Redesigning a nanobody against a lactose-specific IIA protein

The target is the lactose-specific IIA component of a PTS system from Peptoniphilaceae.

Target sequence: MDEIEKEYELAFNIIVLAGESRSLSNESMDATENFDFESSENLIKKAQEQFYECHKLHAELLTNEANGDKYDVNIIMVHAQDHLTLATMAIDNAKRLLKLYKKLKKMEGGK

Starting nanobody, numbered sequentially along the chain: QVQLQESGGGLVQAGGSLRLSCAASGNISRYDSMGWYRQAPGKEREFVAAIYPGGITYYADSVKGRFTISRDNAKNTVYLQMNSLKPEDTAVYYCASIVRGYWGQGTQVTVSS

Folding the sequences together gives this model.
Amino acid sequence: MDEIEKEYELAFNIIVLAGESRSLSNESMDATENFDFESSENLIKKAQEQFYECHKLHAELLTNEANGDKYDVNIIMVHAQDHLTLATMAIDNAKRLLKLYKKLKKMEGGK
Amino acid sequence: QVQLQESGGGLVQAGGSLRLSCAASGNISRYDSMGWYRQAPGKEREFVAAIYPGGITYYADSVKGRFTISRDNAKNTVYLQMNSLKPEDTAVYYCASIVRGYWGQGTQVTVSS
């Protein structure tokens, strides 16, 4: 009973935290496309800070499983891991887009 | 199929340094999240460090400032640089594919006083 409730709450919390991180990464990319690099960098930093909370929950899950806890593989847990993966990719993509737009800005200035 | 092989463990005096390597085979890419865990005798396995896409890294409080996780995607290898080692760092160190849940076989690190 308590283990099942903990698993469900853990999965739900991962989904929420990862989603918040991904939203910040998307806002960063919007800022980058407007050449607002200061805002973009700040939003990436916030996305990473939010993802840290998600990471702590995921690392705990893996640690507990390695120590003998059993978790049911179910749709909500698979969904939670998908959200975590998407959040990490969104941060990476935001960083890559920022780098590209800085190059574009430099090329326009140098003609 | 992913296989993870740790190396670089050994015996070292307190205050010393070691660099662990985790060679991956199969479909591991720079987009996979990787980590190091450790297990001392008679204790539960615990988190040490993680590296995520985009160069994002996290550390357990007990190793922060002393250990550095890094990766070389060209070699498909993750590293754990361990500095200022203490006897309480003595453990078997495991490389893990965090999201995929795969574990290596482990490498022993022994820190003597």

All structures and binding outcomes here are computer predictions, not measurements.

What happens when the binder takes three substitutions, Gly54 to Tyr and Tyr58 to Phe in CDR2, and Gly101 to Phe in CDR3? This variant is expected to be a stronger binder and becomes the working design. Position 54 trades a backbone hydrogen bond to target Lys95 for packing against Thr88, Met89 and Asp92. Phe58, lacking a hydroxyl, gives up hydrogen bonds to the target backbone at Gln48 and Tyr52 but still rests on target Phe51, Tyr52 and His55. Phe101 reaches target Leu61, Leu62 and Glu65, where glycine had no lasting contact. Elsewhere, some packing shifts, and binder Tyr37 and Tyr52 gain hydrogen bonds. The two added rings plausibly bury more surface, though no single substitution can take the credit.

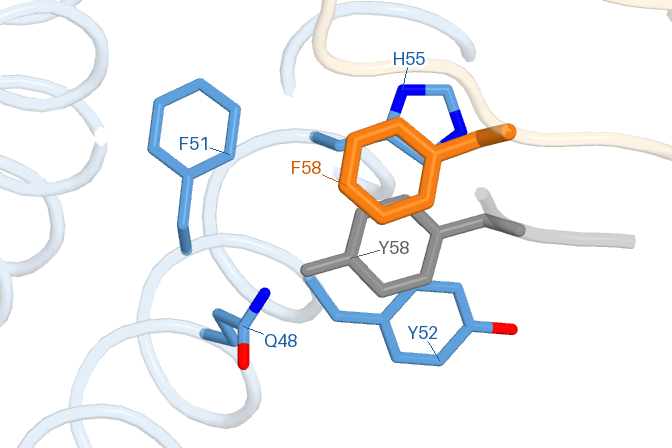
Tyr58 to Phe, with the old side chain gray, the new one orange, and target Gln48, Phe51, Tyr52 and His55 blue. Only one of the repeated predictions is pictured each time, with dashes for its possible hydrogen bonds; only those that persist from model to model count as bonds in the text.

What does Ile98 to Leu do in CDR3? Predicted binding is about the same, so isoleucine stays. Both isomers lie against target His58 and Leu62. Leucine adds a backbone hydrogen bond to His58, while binder Phe101 loses touch with target Glu65, and the two effects may cancel.

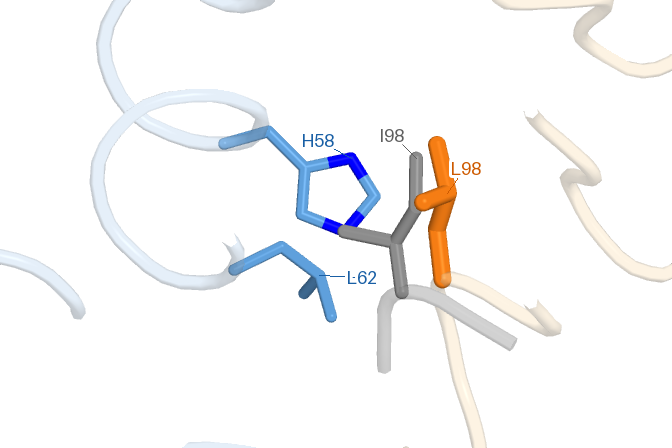
Ile98 to Leu beside target His58 and Leu62.

How does the binder fare with Ile56 to Tyr, Phe58 to Ile and Phe101 to Tyr together? It is expected to be a much weaker binder, and the variant is dropped. Ile56, in CDR2, had touched target Phe51, Thr88 and Ile91, and both phenylalanines had covered largely nonpolar patches. Changing their shape or polarity may spoil that fit, but no reliable binding arrangement emerges to show how.

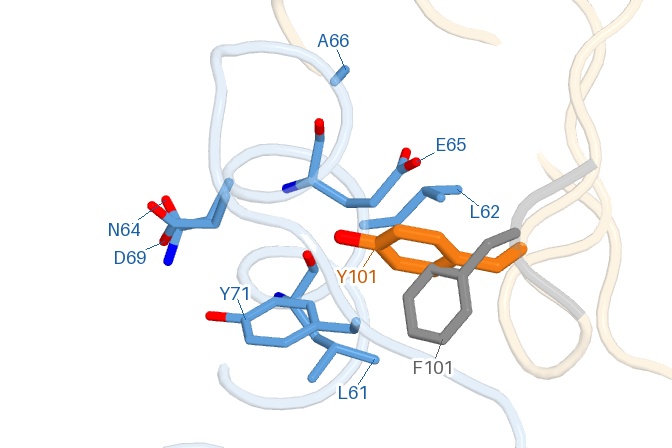
Phe101 to Tyr, overlaid on the earlier design's pose near target Leu61, Leu62, Glu65 and Tyr71.

What if Ile56 to Tyr comes instead with Ser97 to Trp and Phe101 to Met in CDR3? Again a much weaker binder is expected, and the working design stands. Ser97 only grazed target Leu62, so tryptophan may not have room, while methionine removes the ring that lay on the target's leucines. The complex is too uncertain to tell which change is responsible.

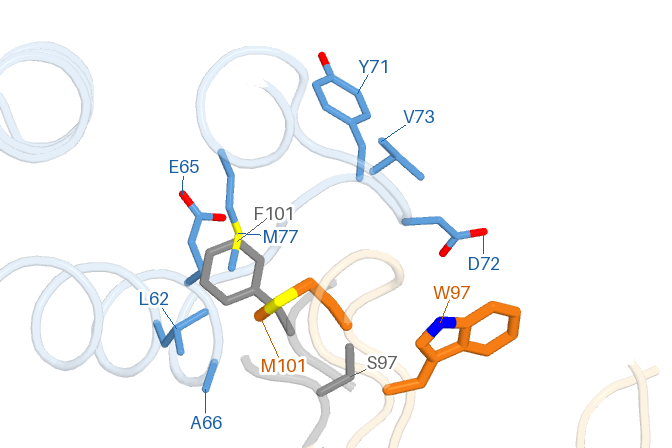
Phe101 to Met and Ser97 to Trp near target Leu62, Glu65, Tyr71 and Val73.

Does Asp32 to Gly in CDR1 matter? Expected binding is essentially unchanged, and aspartate is retained. Neither residue holds a steady contact with the target, which probably explains why the charge can go with so little effect.

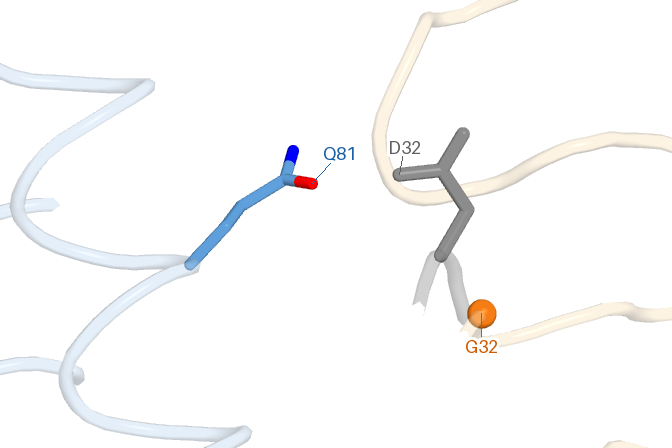
Asp32 to Gly, shown with target Gln81.

What comes of changing the binder's Tyr52 to Trp in CDR2? A much weaker binder is predicted, with no dependable placement on the target, so tyrosine stays. It nestles among target Phe51, His55, His58 and Leu84 and hydrogen bonds to both histidines. Tryptophan is bulkier and has no hydroxyl, so it probably cannot reproduce that combination.

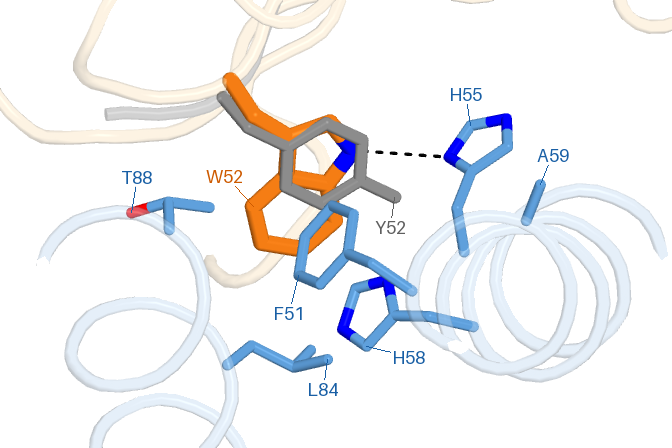
Tyr52 to Trp among target Phe51, His55, His58 and Leu84.

How about Tyr54 to Asn in the same loop? This too is expected to be a much weaker binder and is set aside. The tyrosine spreads over target Thr88, Met89 and Asp92. The new contacts are uncertain, but a short amide would likely cover far less of that helix.

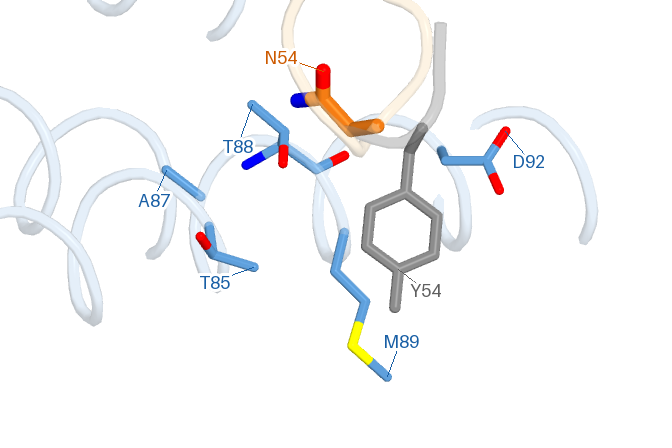
Tyr54 to Asn, overlaid on the earlier design's pose by target Thr88, Met89 and Asp92.

What is the effect of Ala96 to Tyr at the start of CDR3? The variant is expected to be a weaker binder, so alanine remains. Alanine just brushes target Leu62. A large ring here might crowd the base of the loop, although the modelled complex is too doubtful to confirm it.

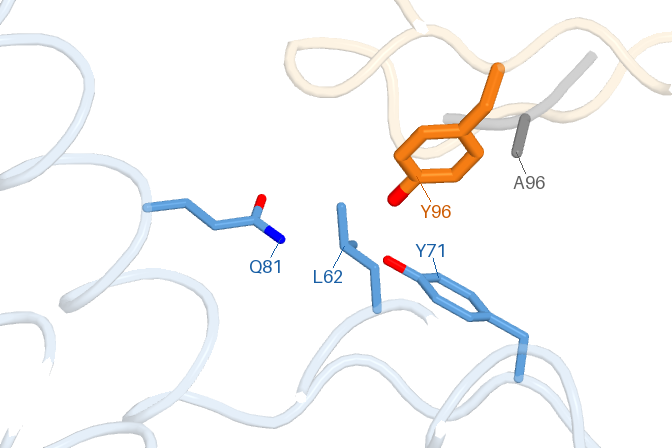
Ala96 to Tyr with target Leu62, Tyr71 and Gln81.

What follows from changing binder Phe101 to Val? The prediction is a weaker binder with no settled position on the target, and Phe101 is kept. Valine is also hydrophobic, but it is probably too short to span target Leu61, Leu62 and Glu65 as the ring does.

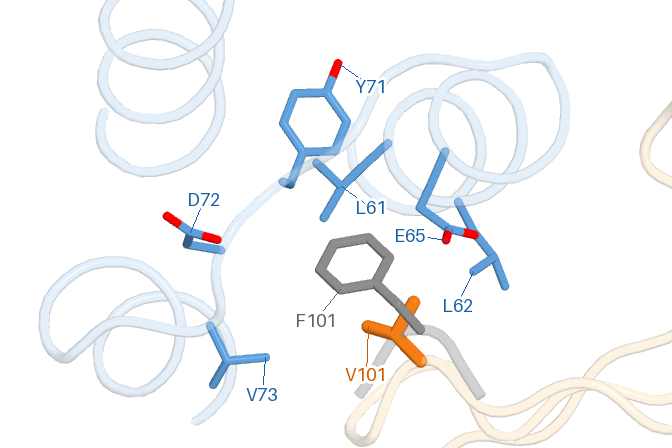
Phe101 to Val near target Leu61, Leu62, Glu65 and Tyr71.

Where do Tyr54 to Gly, Ile98 to Arg and Phe101 to Leu together leave the nanobody? It is expected to be a much weaker binder, and none of the three is adopted. Two rings that lay against the target disappear, and a charge replaces the nonpolar side chain beside target His58 and Leu62. Any of these could hurt, and there is no trustworthy structure to separate them.

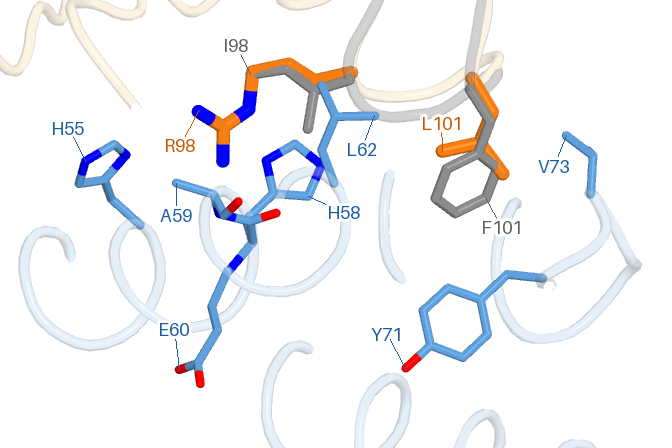
Phe101 to Leu and Ile98 to Arg, overlaid on the earlier design's pose near target His58, Leu62 and Tyr71.

What about binder Tyr54 to Ala alone? A weaker binder is expected, so tyrosine holds its place. A methyl group presumably cannot replace the ring's packing on target Thr88, Met89 and Asp92. With no reliable contacts for either variant, it is unclear why alanine costs less than asparagine.

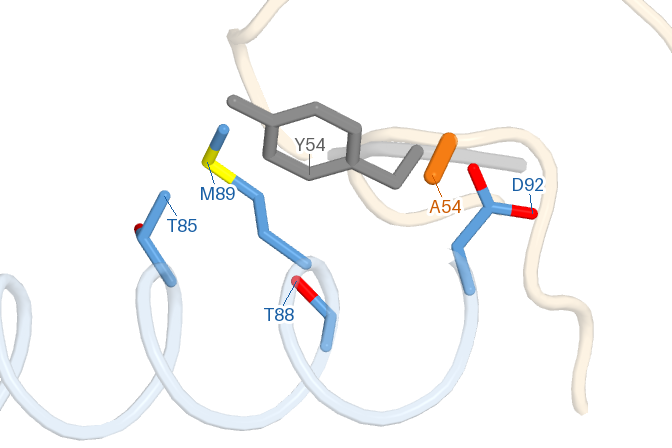
Tyr54 to Ala facing target Thr85, Thr88, Met89 and Asp92.

How does CDR3 respond to Phe101 to Arg? The result is expected to be a weaker binder and is not carried forward. Arginine forms salt bridges with target Glu7 and Glu65 and hydrogen bonds to the backbone of target Tyr71 and Asp72. However, it abandons target Leu61 and Leu62, and binder Phe47 and Trp103 each lose a contact. Charged groups pay a price for leaving water, so the new bonds may not make up for the lost hydrophobic packing.

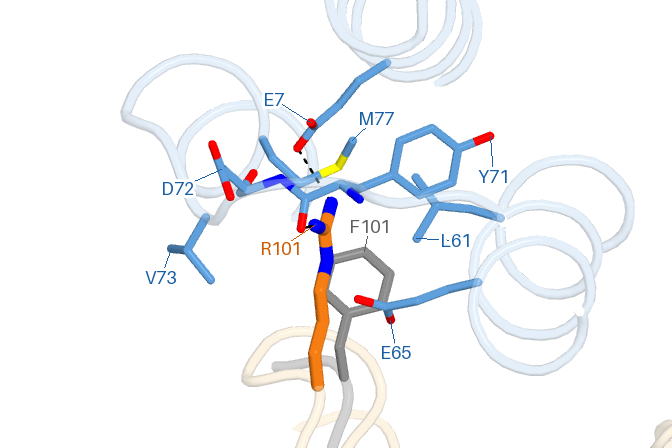
Phe101 to Arg with target Glu7, Glu65, Tyr71 and Asp72.

And Val99 to Ser, also in CDR3? This variant is expected to be a stronger binder and becomes the working design. Valine leaned against target Gln81, whereas serine engages it through a backbone hydrogen bond. A small polar residue may suit that polar neighbor better, even though binder Phe101 no longer touches target Glu65.

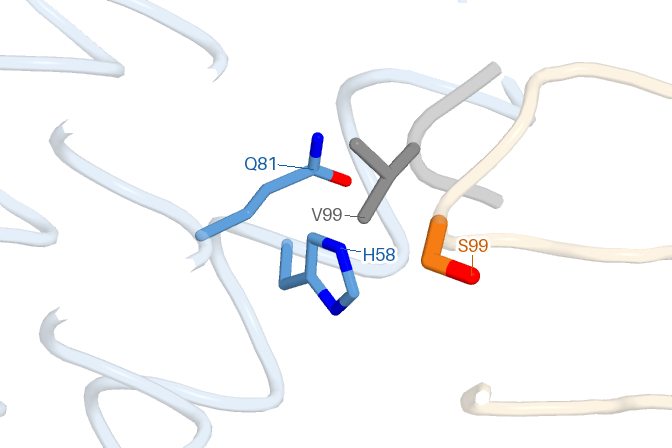
Val99 to Ser beside target His58 and Gln81.

With Ser99 in place, what does Ile98 to Leu do? This time a stronger binder is expected, and Leu98 joins the working design. As before, leucine keeps the packing on target His58 and Leu62 and adds a backbone hydrogen bond to His58. Those contacts alone do not explain the different outcome. One possibility is that the earlier cost, binder Phe101 parting from target Glu65, has already been paid.

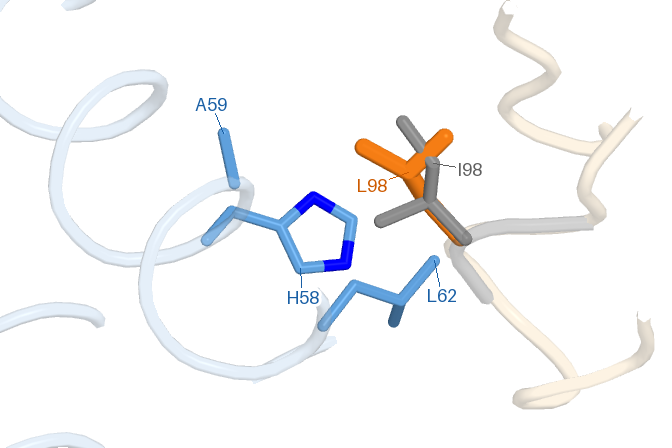
Ile98 to Leu against target His58, Ala59 and Leu62.

Does Tyr31 to Phe in CDR1 change the picture? Predicted binding stays about level, and Tyr31 remains. Either ring only skims target Thr85, so the hydroxyl seems to matter little. Binder Pro53 loses its contact with target Thr88 at no evident cost.

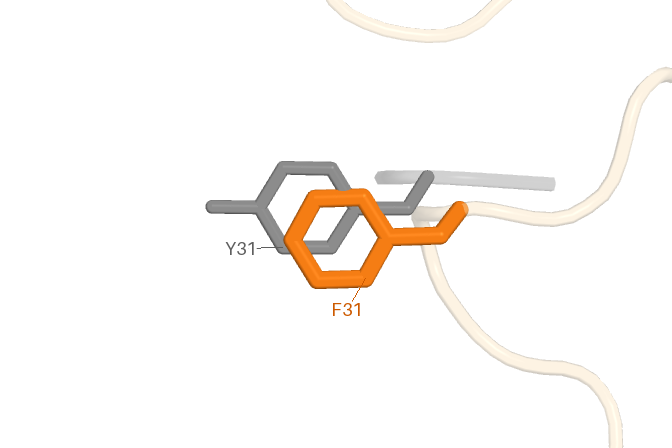
Tyr31 to Phe, with no target residue near enough to draw.

What happens when the binder combines Tyr54 to Arg, Ser97 to Ile and Leu98 to Tyr? It is expected to be a much weaker binder, and the working design is unchanged. The ring on target Thr88 and Met89 is gone, and two larger side chains may crowd the space around target Leu62. No credible complex is found, so the cause stays open.

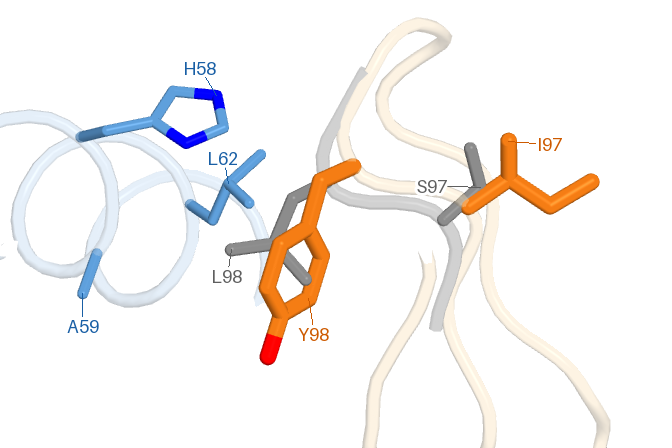
Leu98 to Tyr and Ser97 to Ile near target His58, Ala59 and Leu62.

What does Tyr54 to Thr bring to CDR2? The expectation is a much weaker binder with no clear docking arrangement, so Tyr54 is kept. Like asparagine and alanine, threonine probably lacks the reach and flat surface to cover target Thr88, Met89 and Asp92.

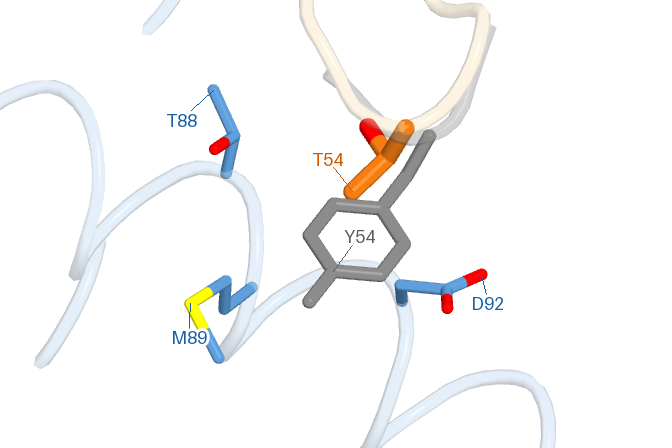
Tyr54 to Thr facing target Thr88, Met89 and Asp92.

The best design overall carries Gly54 to Tyr, Tyr58 to Phe, Ile98 to Leu, Val99 to Ser and Gly101 to Phe. It is expected to be a much stronger binder than the starting nanobody, though its interface is predicted with only moderate confidence.

Final sequence: QVQLQESGGGLVQAGGSLRLSCAASGNISRYDSMGWYRQAPGKEREFVAAIYPYGITFYADSVKGRFTISRDNAKNTVYLQMNSLKPEDTAVYYCASLSRFYWGQGTQVTVSS

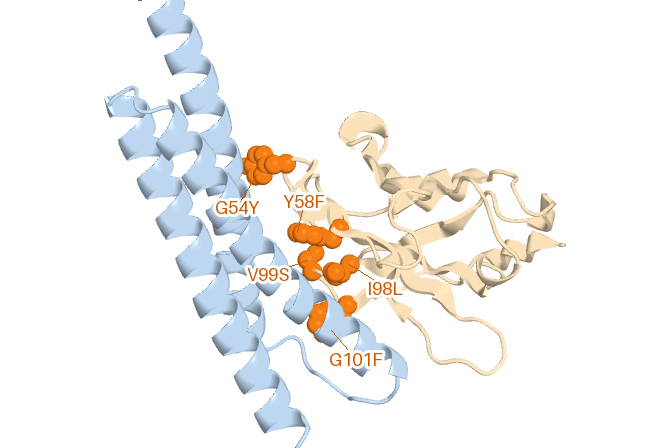
The final complex, with the target pale blue, the binder pale orange, and side chains that differ from the start as orange spheres.

Against this mostly helical site, the predictions favor well-fitted aromatic rings. In CDR2, that means Tyr52 hydrogen bonding to target His55 and His58, and Tyr54 covering target Thr88, Met89 and Asp92. Binder Ile56 and Phe58 add nonpolar packing around target Phe51, though neither is tested alone. In CDR3, the preferred set is Phe101 on target Leu61, Leu62, Tyr71 and Val73, with an aliphatic Leu98 and a small Ser99 making backbone hydrogen bonds to target His58 and Gln81. The unaltered framework residues Tyr37, Glu44, Arg45, Phe47 and Trp103 line the target helix from His55 to Asn67.

The predictions disfavor small side chains at binder position 54, tryptophan at 52, tyrosine at 96 and, less certainly, added bulk at 97. They also argue against trading the ring at 101 for a short valine or a charged arginine, even when the latter offers new salt bridges.